# A nanobody against the toxin RelE

## The starting interface

The starting design was a 125-residue nanobody (VHH) that lay across a mostly helical face of RelE, a bacterial addiction module toxin, holding it chiefly through CDR1 and CDR3. All structures and binding effects described here were computed, and however plausible they seem, none was measured.

Target sequence: MSPRLFKTKRFSMQVGKAWIDDDELREAFTEMLNGQGDNLGGGVWKKRLNANRHRSIVLAKGGHYWIYQFLYAKKDQSNISPRQLADLRKLAKTYGGLTEMEIQRLLDMKEFVEIPHE

Starting nanobody sequence: QVQLQESGGGLVQAGGSLRLSCAASGHTVDPIGVGWFRQAPGKEREFVGAINGLDDSTSYADSVKDRFTISRDNAKNTVYLEMNNLKPEDTAVYYCAAALYLAEDLNREEVYFYWGQGTQVTVSS

The two are predicted to dock like this:
Amino acid sequence: MSPRLFKTKRFSMQVGKAWIDDDELREAFTEMLNGQGDNLGGGVWKKRLNANRHRSIVLAKGGHYWIYQFLYAKKDQSNISPRQLADLRKLAKTYGGLTEMEIQRLLDMKEFVEIPHE
Amino acid sequence: QVQLQESGGGLVQAGGSLRLSCAASGHTVDPIGVGWFRQAPGKEREFVGAINGLDDSTSYADSVKDRFTISRDNAKNTVYLEMNNLKPEDTAVYYCAAALYLAEDLNREEVYFYWGQGTQVTVSS
Repeated sequence: MSPRLFKTKRFSMQVGKAWIDDDELREAFTEMLNGQGDNLGGGVWKKRLNANRHRSIVLAKGGHYWIYQFLYAKKDQSNISPRQLADLRKLAKTYGGLTEMEIQRLLDMKEFVEIPHE
Repeated sequence: QVQLQESGGGLVQAGGSLRLSCAASGHTVDPIGVGWFRQAPGKEREFVGAINGLDDSTSYADSVKDRFTISRDNAKNTVYLEMNNLKPEDTAVYYCAAALYLAEDLNREEVYFYWGQGTQVTVSS
């Protein structure tokens, strides 16, 4: 299955405030697929942004779904806490069980926004 | 897929207390958010309260604030609704529901993909 990329409603608000567009998110995702990200295990991935070098993004991967979860700046947070990592691994596991119908329902509700790529 | 089973309902005198349980099971998925809803006879189902599965923060409907408390036992994959100072108007079928992602607003029914069968709570005067 081809990977699908999403951002949550909260993540969309964060990147909107930071003026980070989908092109930058797509670039970071492509680089992660090519091994240029930090795989923290359990479906959790972290990467520093290229055009916004003071910020990092965090994704949860479940199955072929990749979901941007949150954005943080170096000045506010040096790394993901153990509590955050455990919680993100739970999310990734949950995302791996989502059906196509459940994904569509999240898109219809605008809780997920799909980022086209390829 | 998540399966939910409520328990702990029953008959109680006004001013009394009950604790409802919502046990989650099924395929390896843990609920991310759990909400409680209730439906009184002849009324539409209404939000009672919810717990965020990531940080354990809670929110409540105004009508139950300060009387009801939601908590979670991660070891047992169970969420509790502690109901204190019960009133006859709390009489309803109580439902727990599970969200598979953390929505900004957990008081909306559409964010919950799985629902329990409900448990009856009856408060007599």

Residues are numbered sequentially along each chain, without an antibody numbering scheme. In CDR1, V29 and I32 rested on target T94, I32 also reached target L91, and D30 made a backbone hydrogen bond to T94. L54 of CDR2 lay against target D87 and L91, while framework R72 sat near the like charge of target K90.

In CDR3, L100 covered target T94 and L98, Y101 met target L106 and E111, and F113 lay across target E102, R105 and L106. Binder E104 and R108 formed salt bridges with target R10 and E111, respectively. Binder E110 and Y112 made backbone hydrogen bonds to target R105, and Y114 hydrogen-bonded to target E102. Each mutant was built on the best design so far and compared with it.

## CDR1 and the nonpolar side chains of CDR3

The substitution T28→G in CDR1 gave no predicted change from the starting design and was not kept. The threonine had made no steady contact, and the glycine only grazed target K93 and T94. The side chain at this position apparently contributed little.

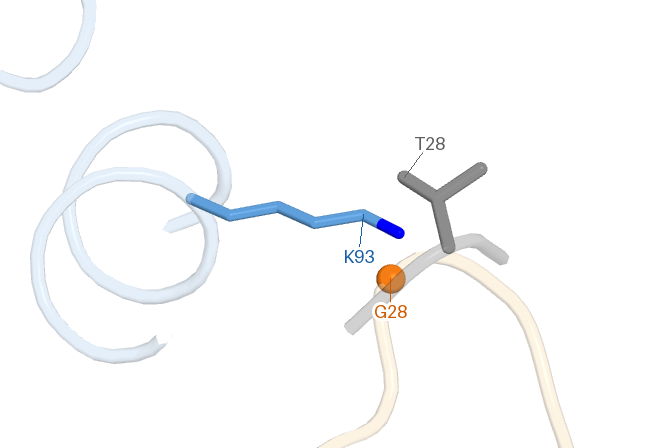
The T28→G substitution beside target K93, with the old side chain in gray, the new one in orange and the target in blue. Here and below, any dashes link polar atoms that lie close in one sampled model; the text counts only contacts that most of the models share.

With L100→S in CDR3, the binder was predicted to bind less readily. Leucine had covered target T94 and L98, whereas the serine mutant could not be placed reliably on the target. A small polar side chain probably could not supply the nonpolar surface that this patch offered to bury.

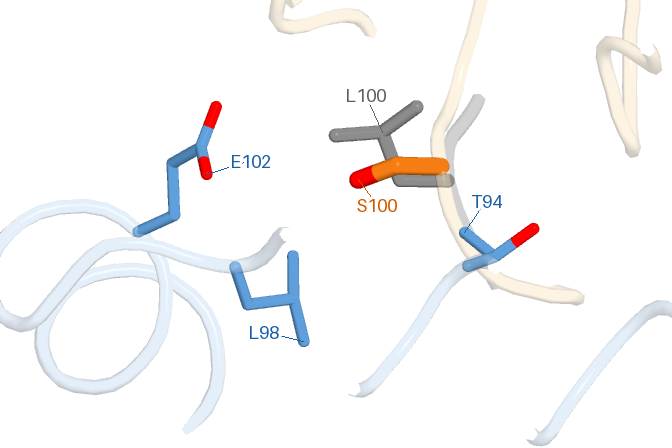
The L100→S substitution with target T94, L98 and E102.

For Y101→F with F113→Y, the computed affinity was lower. The pair removed a hydroxyl from the ring beside target L106 and E111 and added one to the ring lying on target E102, R105 and L106. No dependable pose emerged. Both rings remained aromatic, so the placement of the hydroxyl may have mattered, although the two substitutions could not be judged separately.

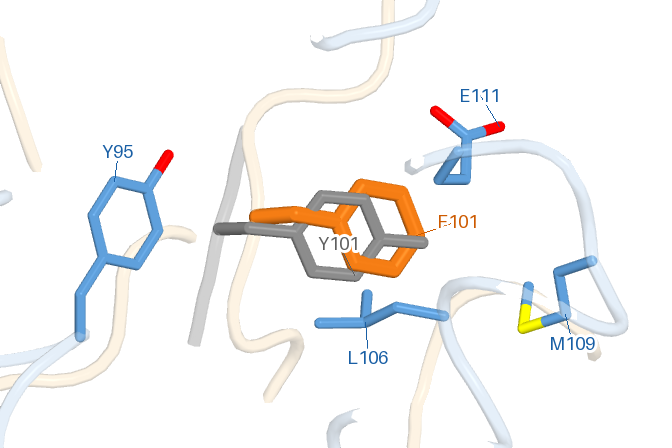
The Y101→F substitution with target Y95, L106, M109 and E111.

Y101→K with F113→K was a large predicted regression, again without a trustworthy pose. Both rings had leaned on target L106, and flexible, charged lysines are poor replacements for flat nonpolar surfaces. A lysine at binder position 113 might also have been repelled by target R105.

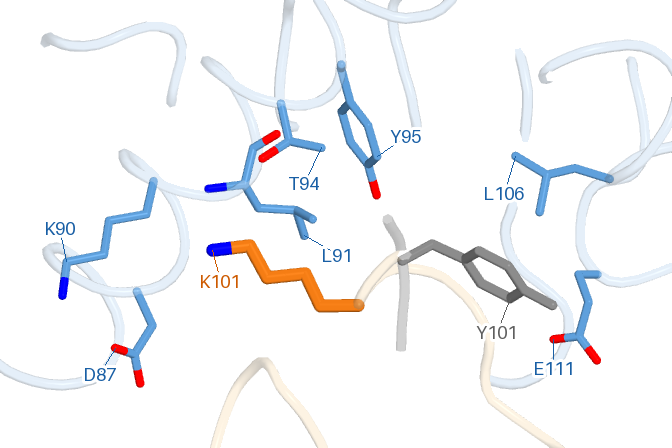
The Y101→K substitution with target D87, K90, L91, T94, Y95, L106 and E111.

After L100→V and E109→R, both in CDR3, the binder was expected to bind more readily, and this mutant became the best design so far. The shorter valine kept the contact with target L98 but no longer reached T94. Binder position 109 made no steady contact as either glutamate or arginine. Elsewhere, binder D30 gained a salt bridge with target K93 and F113 extended onto target M109, while binder E110 lost its backbone hydrogen bond to target R105. The benefit may have come from this resettling, but neither substitution was tested alone.

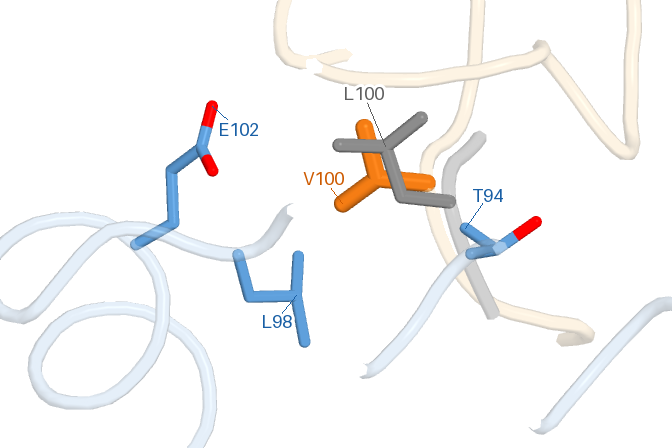
The L100→V substitution with target T94, L98 and E102.

## The surface around target R10 and the rim of the site

With L102→D in CDR3, predicted affinity was much higher, and the substitution was carried forward. The leucine had only brushed target L91. Aspartate sat against L91, formed a salt bridge with target R10 and hydrogen-bonded to target Q69. A short acidic side chain thus seemed to suit a polar spot of which leucine had made little use.

The change also reached CDR1, where H27 settled against target G96 and hydrogen-bonded to the backbone of target K93 and G97. Binder D30 lost its bonds to target K93 and T94, and L54 left target L91.

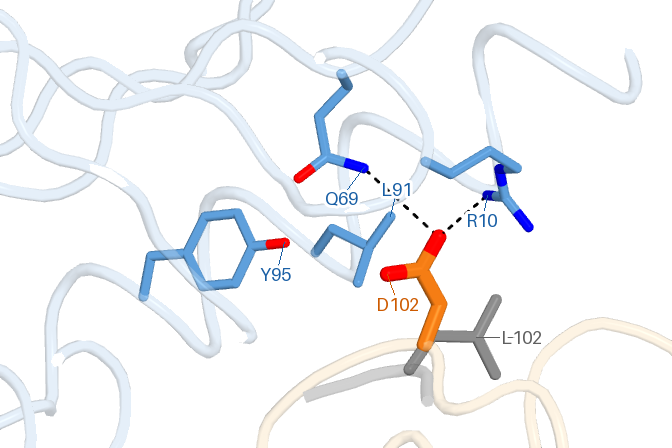
The binder's L102→D substitution with target R10, Q69, L91 and Y95.

Combining L54→V and D55→L in CDR2 with Y101→W and Y114→F in CDR3 produced a large computed regression. Tryptophan spread from target L106, M109 and E111 onto target Y95 and F112, and hydrogen-bonded to E111. L55 reached target R10, where the aspartate had only skimmed target R83. However, V54 gave up the leucine's firm contact with target D87 and K90, and F114 lacked the hydroxyl needed to bond to target E102. The pose shifted and binder H27 lost its hold. The broader contact at position 101 evidently did not compensate, though no single cause could be identified.

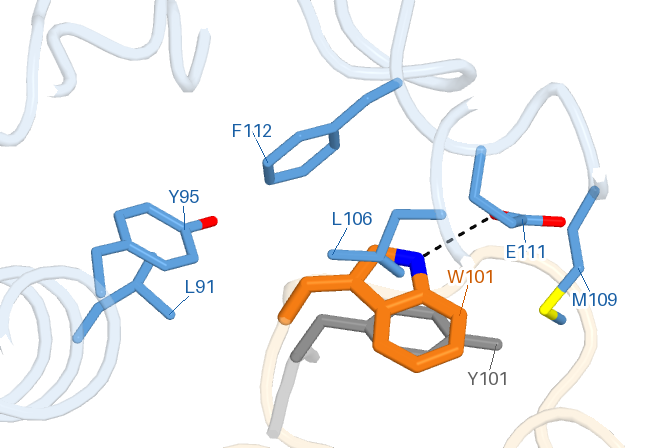
The Y101→W substitution with target L91, Y95, L106, M109, E111 and F112.

With E110→K alone in CDR3, the binder was predicted to bind far less readily. The backbone hydrogen bond to target R105 survived, but the contact with target M109 did not. Binder H27 again lost its contacts, while D30 recovered its bond to target T94. Placing a positive charge near R105 could have been unfavorable in this design, although the contacts did not establish that as the cause.

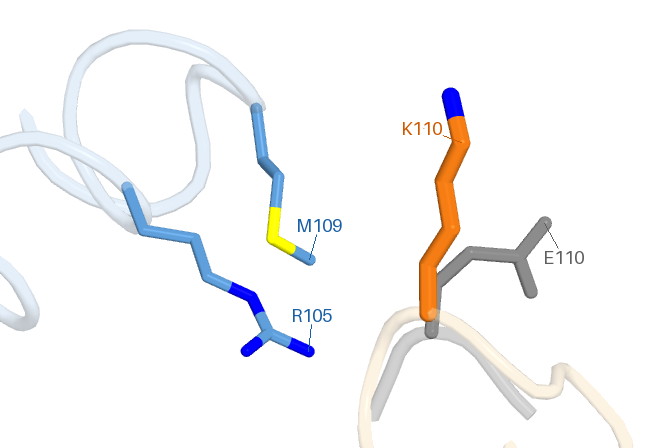
The E110→K substitution with target R105 and M109.

For I32→R in CDR1, D55→E in CDR2, and V100→I and Y101→A in CDR3, modelled affinity was much lower. R32 exchanged the isoleucine's contacts with target K90, L91 and T94 for a salt bridge with target D87, and E55 paired with target R10. I100 added target Y95 to its contact with L98. Alanine at 101 touched target F112 but abandoned L106, M109 and E111. The binder shifted, releasing H27 and bringing D56 into a salt bridge with target R83, which was now also close to binder R72. The new ion pairs apparently could not make up for the lost packing.

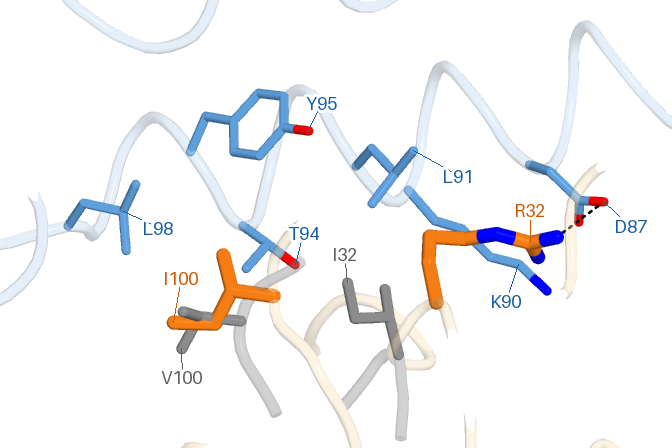
The I32→R and V100→I substitutions with target D87, K90, L91, T94, Y95 and L98.

Y101→S with F113→M was a predicted regression from the best design so far. Methionine preserved the phenylalanine's contacts with target E102, R105, L106 and M109 and added a backbone hydrogen bond to R105. Serine made only glancing contact around target L106 and E111, and the pose moved, rearranging CDR1. The missing tyrosine ring was the more obvious loss, but the pairing left that attribution uncertain.

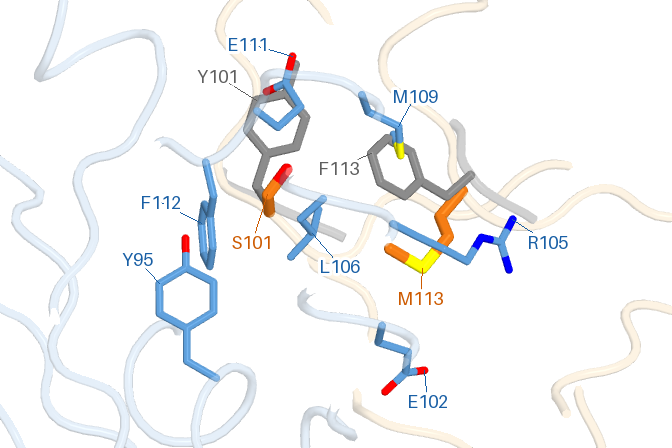
The F113→M and Y101→S substitutions with target Y95, E102, R105, L106, M109, E111 and F112, with the old binder laid onto the new pose.

After E104→D in CDR3, the binder was expected to bind about as before, and the substitution was not retained. By this stage the glutamate had no steady contact, and aspartate restored a salt bridge with target R10. Binder L54 regained target L91, while H27 came away from target G96. Since binder D102 had already engaged R10, another acidic partner may have had little to add.

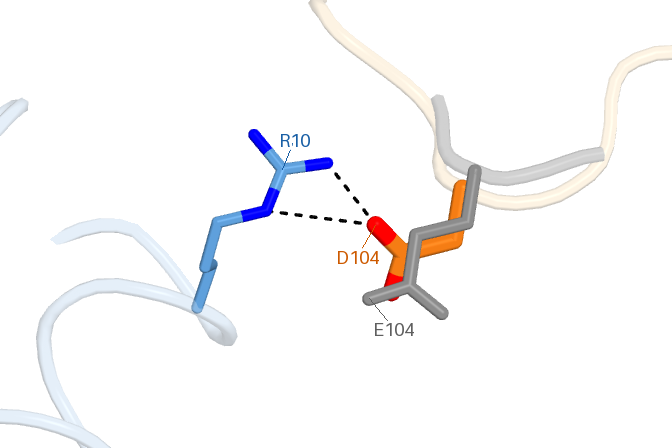
The E104→D substitution with target R10.

## The CDR loops along the target helices

With G33→H in CDR1, G53→L in CDR2, and V100→I and E110→K in CDR3, predicted affinity was higher, and all four substitutions passed into the best design so far. Isoleucine kept target L98 and also reached target E102. H33, like the glycine before it, made no steady contact. L53 lost the glycine's backbone hydrogen bond to target K90 and only brushed that residue, while K110 kept the backbone bond to target R105 and left M109.

CDR1 changed its grip: H27 let go, V29 settled on target G97, and D30 regained its bonds to target K93 and T94. Fuller packing at position 100 was a plausible contributor, but it was not isolated. E110→K had been strongly unfavorable alone, so either its cost depended on context or the other substitutions outweighed it.

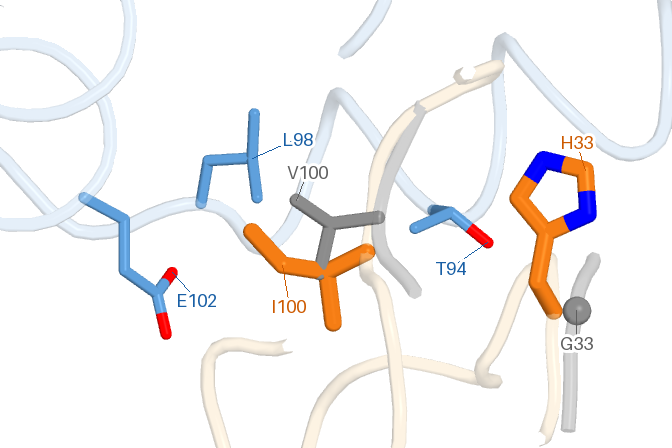
The V100→I and G33→H substitutions with target T94, L98 and E102.

L54→W in CDR2 with K110→I in CDR3 was a large predicted regression. Tryptophan met the same target residues as leucine, D87, K90 and L91, and I110 kept the bond to target R105 while picking up M109. The losses appeared in CDR1, where I32 left target L91 and T94, and D30 lost its salt bridge with target K93. The bulky indole may have crowded I32 off the helix, though an effect of I110 could not be excluded.

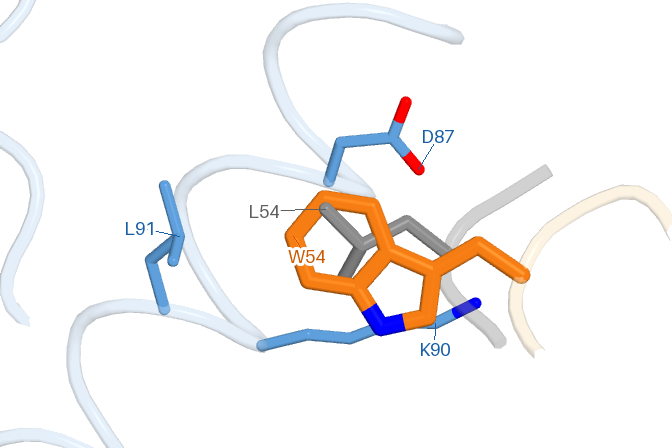
The L54→W substitution with target D87, K90 and L91.

With Y101→R and F113→E, the binder was computed to bind far less readily and had no reliable pose. The charges might have seemed complementary to target E111 and R105, respectively. Yet the rings had also covered target Y95, L106 and M109. As with the lysine pair, the likely cost was placing charged groups on a nonpolar surface.

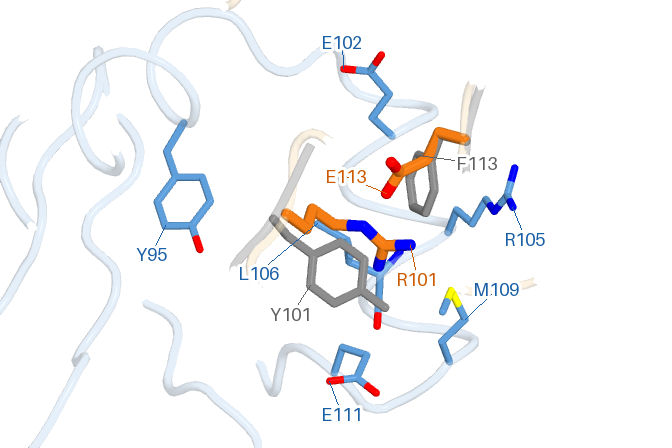
The Y101→R and F113→E substitutions with target Y95, E102, R105, L106, M109 and E111, with the mutant laid onto the earlier design's pose.

For D30→P in CDR1, predicted affinity was similar, and the aspartate stayed. Proline gave up the salt bridge with target K93, but lay against K93 and T94 and preserved the backbone hydrogen bond to T94. The ion pair therefore seemed replaceable by close packing.

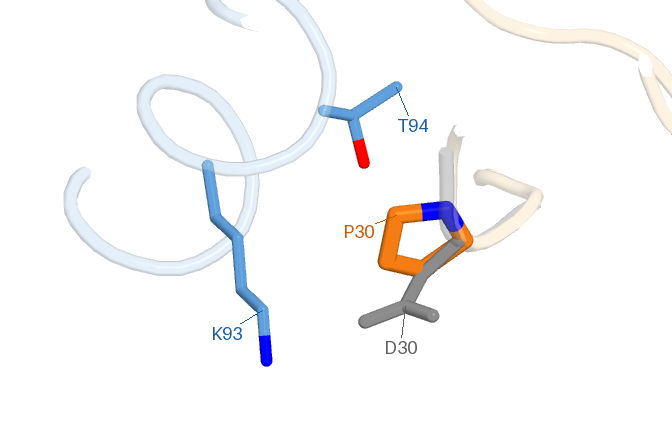
The D30→P substitution with target K93 and T94.

I100→L with Y112→D, both in CDR3, was a large computed regression and yielded no dependable pose. Isoleucine had rested on target L98 and E102, and the tyrosine had made a backbone hydrogen bond to target R105. Because the starting design had accommodated leucine at 100, the loss of the tyrosine was the likelier cause, although this remained an inference.

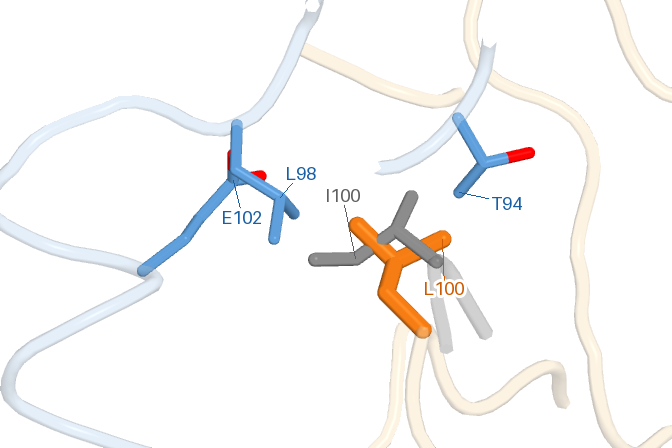
The I100→L substitution with target T94, L98 and E102.

After D55→S in CDR2 and Y112→L in CDR3, the binder was predicted to bind much less readily and could not be placed with confidence. D55 had only skimmed target R83, and the bond from binder Y112 to target R105 had involved the backbone, so the contacts explained little. The tyrosine ring may have helped hold CDR3 in shape, which would also fit the result with aspartate at that position.

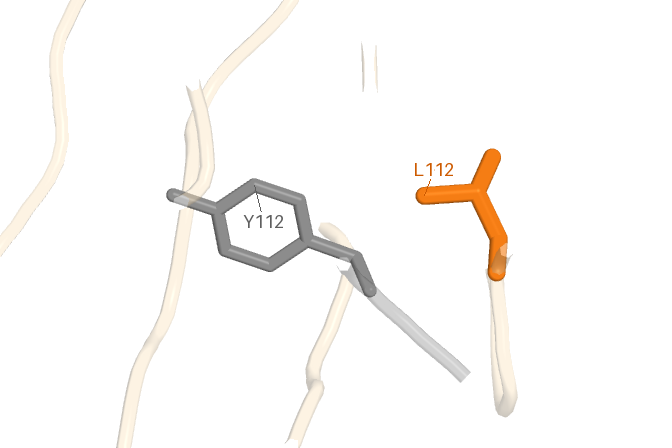
The binder's Y112→L substitution, with no target residue close enough to be drawn.

## The resulting interface

The best design overall carried G33→H, G53→L, L100→I, L102→D, E109→R and E110→K. It had a confidently modelled interface and was predicted to bind far better than the starting design.

Final nanobody sequence: QVQLQESGGGLVQAGGSLRLSCAASGHTVDPIHVGWFRQAPGKEREFVGAINLLDDSTSYADSVKDRFTISRDNAKNTVYLEMNNLKPEDTAVYYCAAAIYDAEDLNRRKVYFYWGQGTQVTVSS

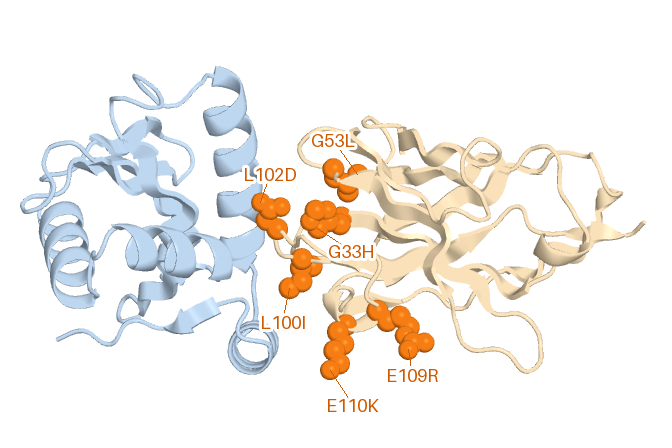
The whole final complex, with the target in pale blue, the binder in pale orange and the side chains that differ from the start as orange spheres.

The predictions favored a binder anchored through CDR3, with a branched nonpolar side chain at 100 against target L98, tyrosine at 101 against target Y95, L106 and E111, and phenylalanine at 113 across target E102, R105, L106 and M109. They also favored keeping binder Y112 beside target R105 and Y114 bonded to target E102, although positions 101, 112, 113 and 114 were only ever changed alongside others. Aspartate at binder position 102 gave the clearest single predicted gain. It first paired with target R10, but in the final model it lay on target L91 and made a backbone hydrogen bond to target Y95.

Outside CDR3, the models favored medium-sized aliphatic residues at binder positions 32 and 54, covering the target helix from D87 to T94, while positions 28, 30 and 104 tolerated the substitutions tried. They argued against serine at 100, charged or small side chains in place of the CDR3 rings, and probably extra bulk at 54. Lysine at 110 was disfavored alone and accepted only in combination. Overall, the predictions favored preserving the nonpolar packing over trading it for additional salt bridges.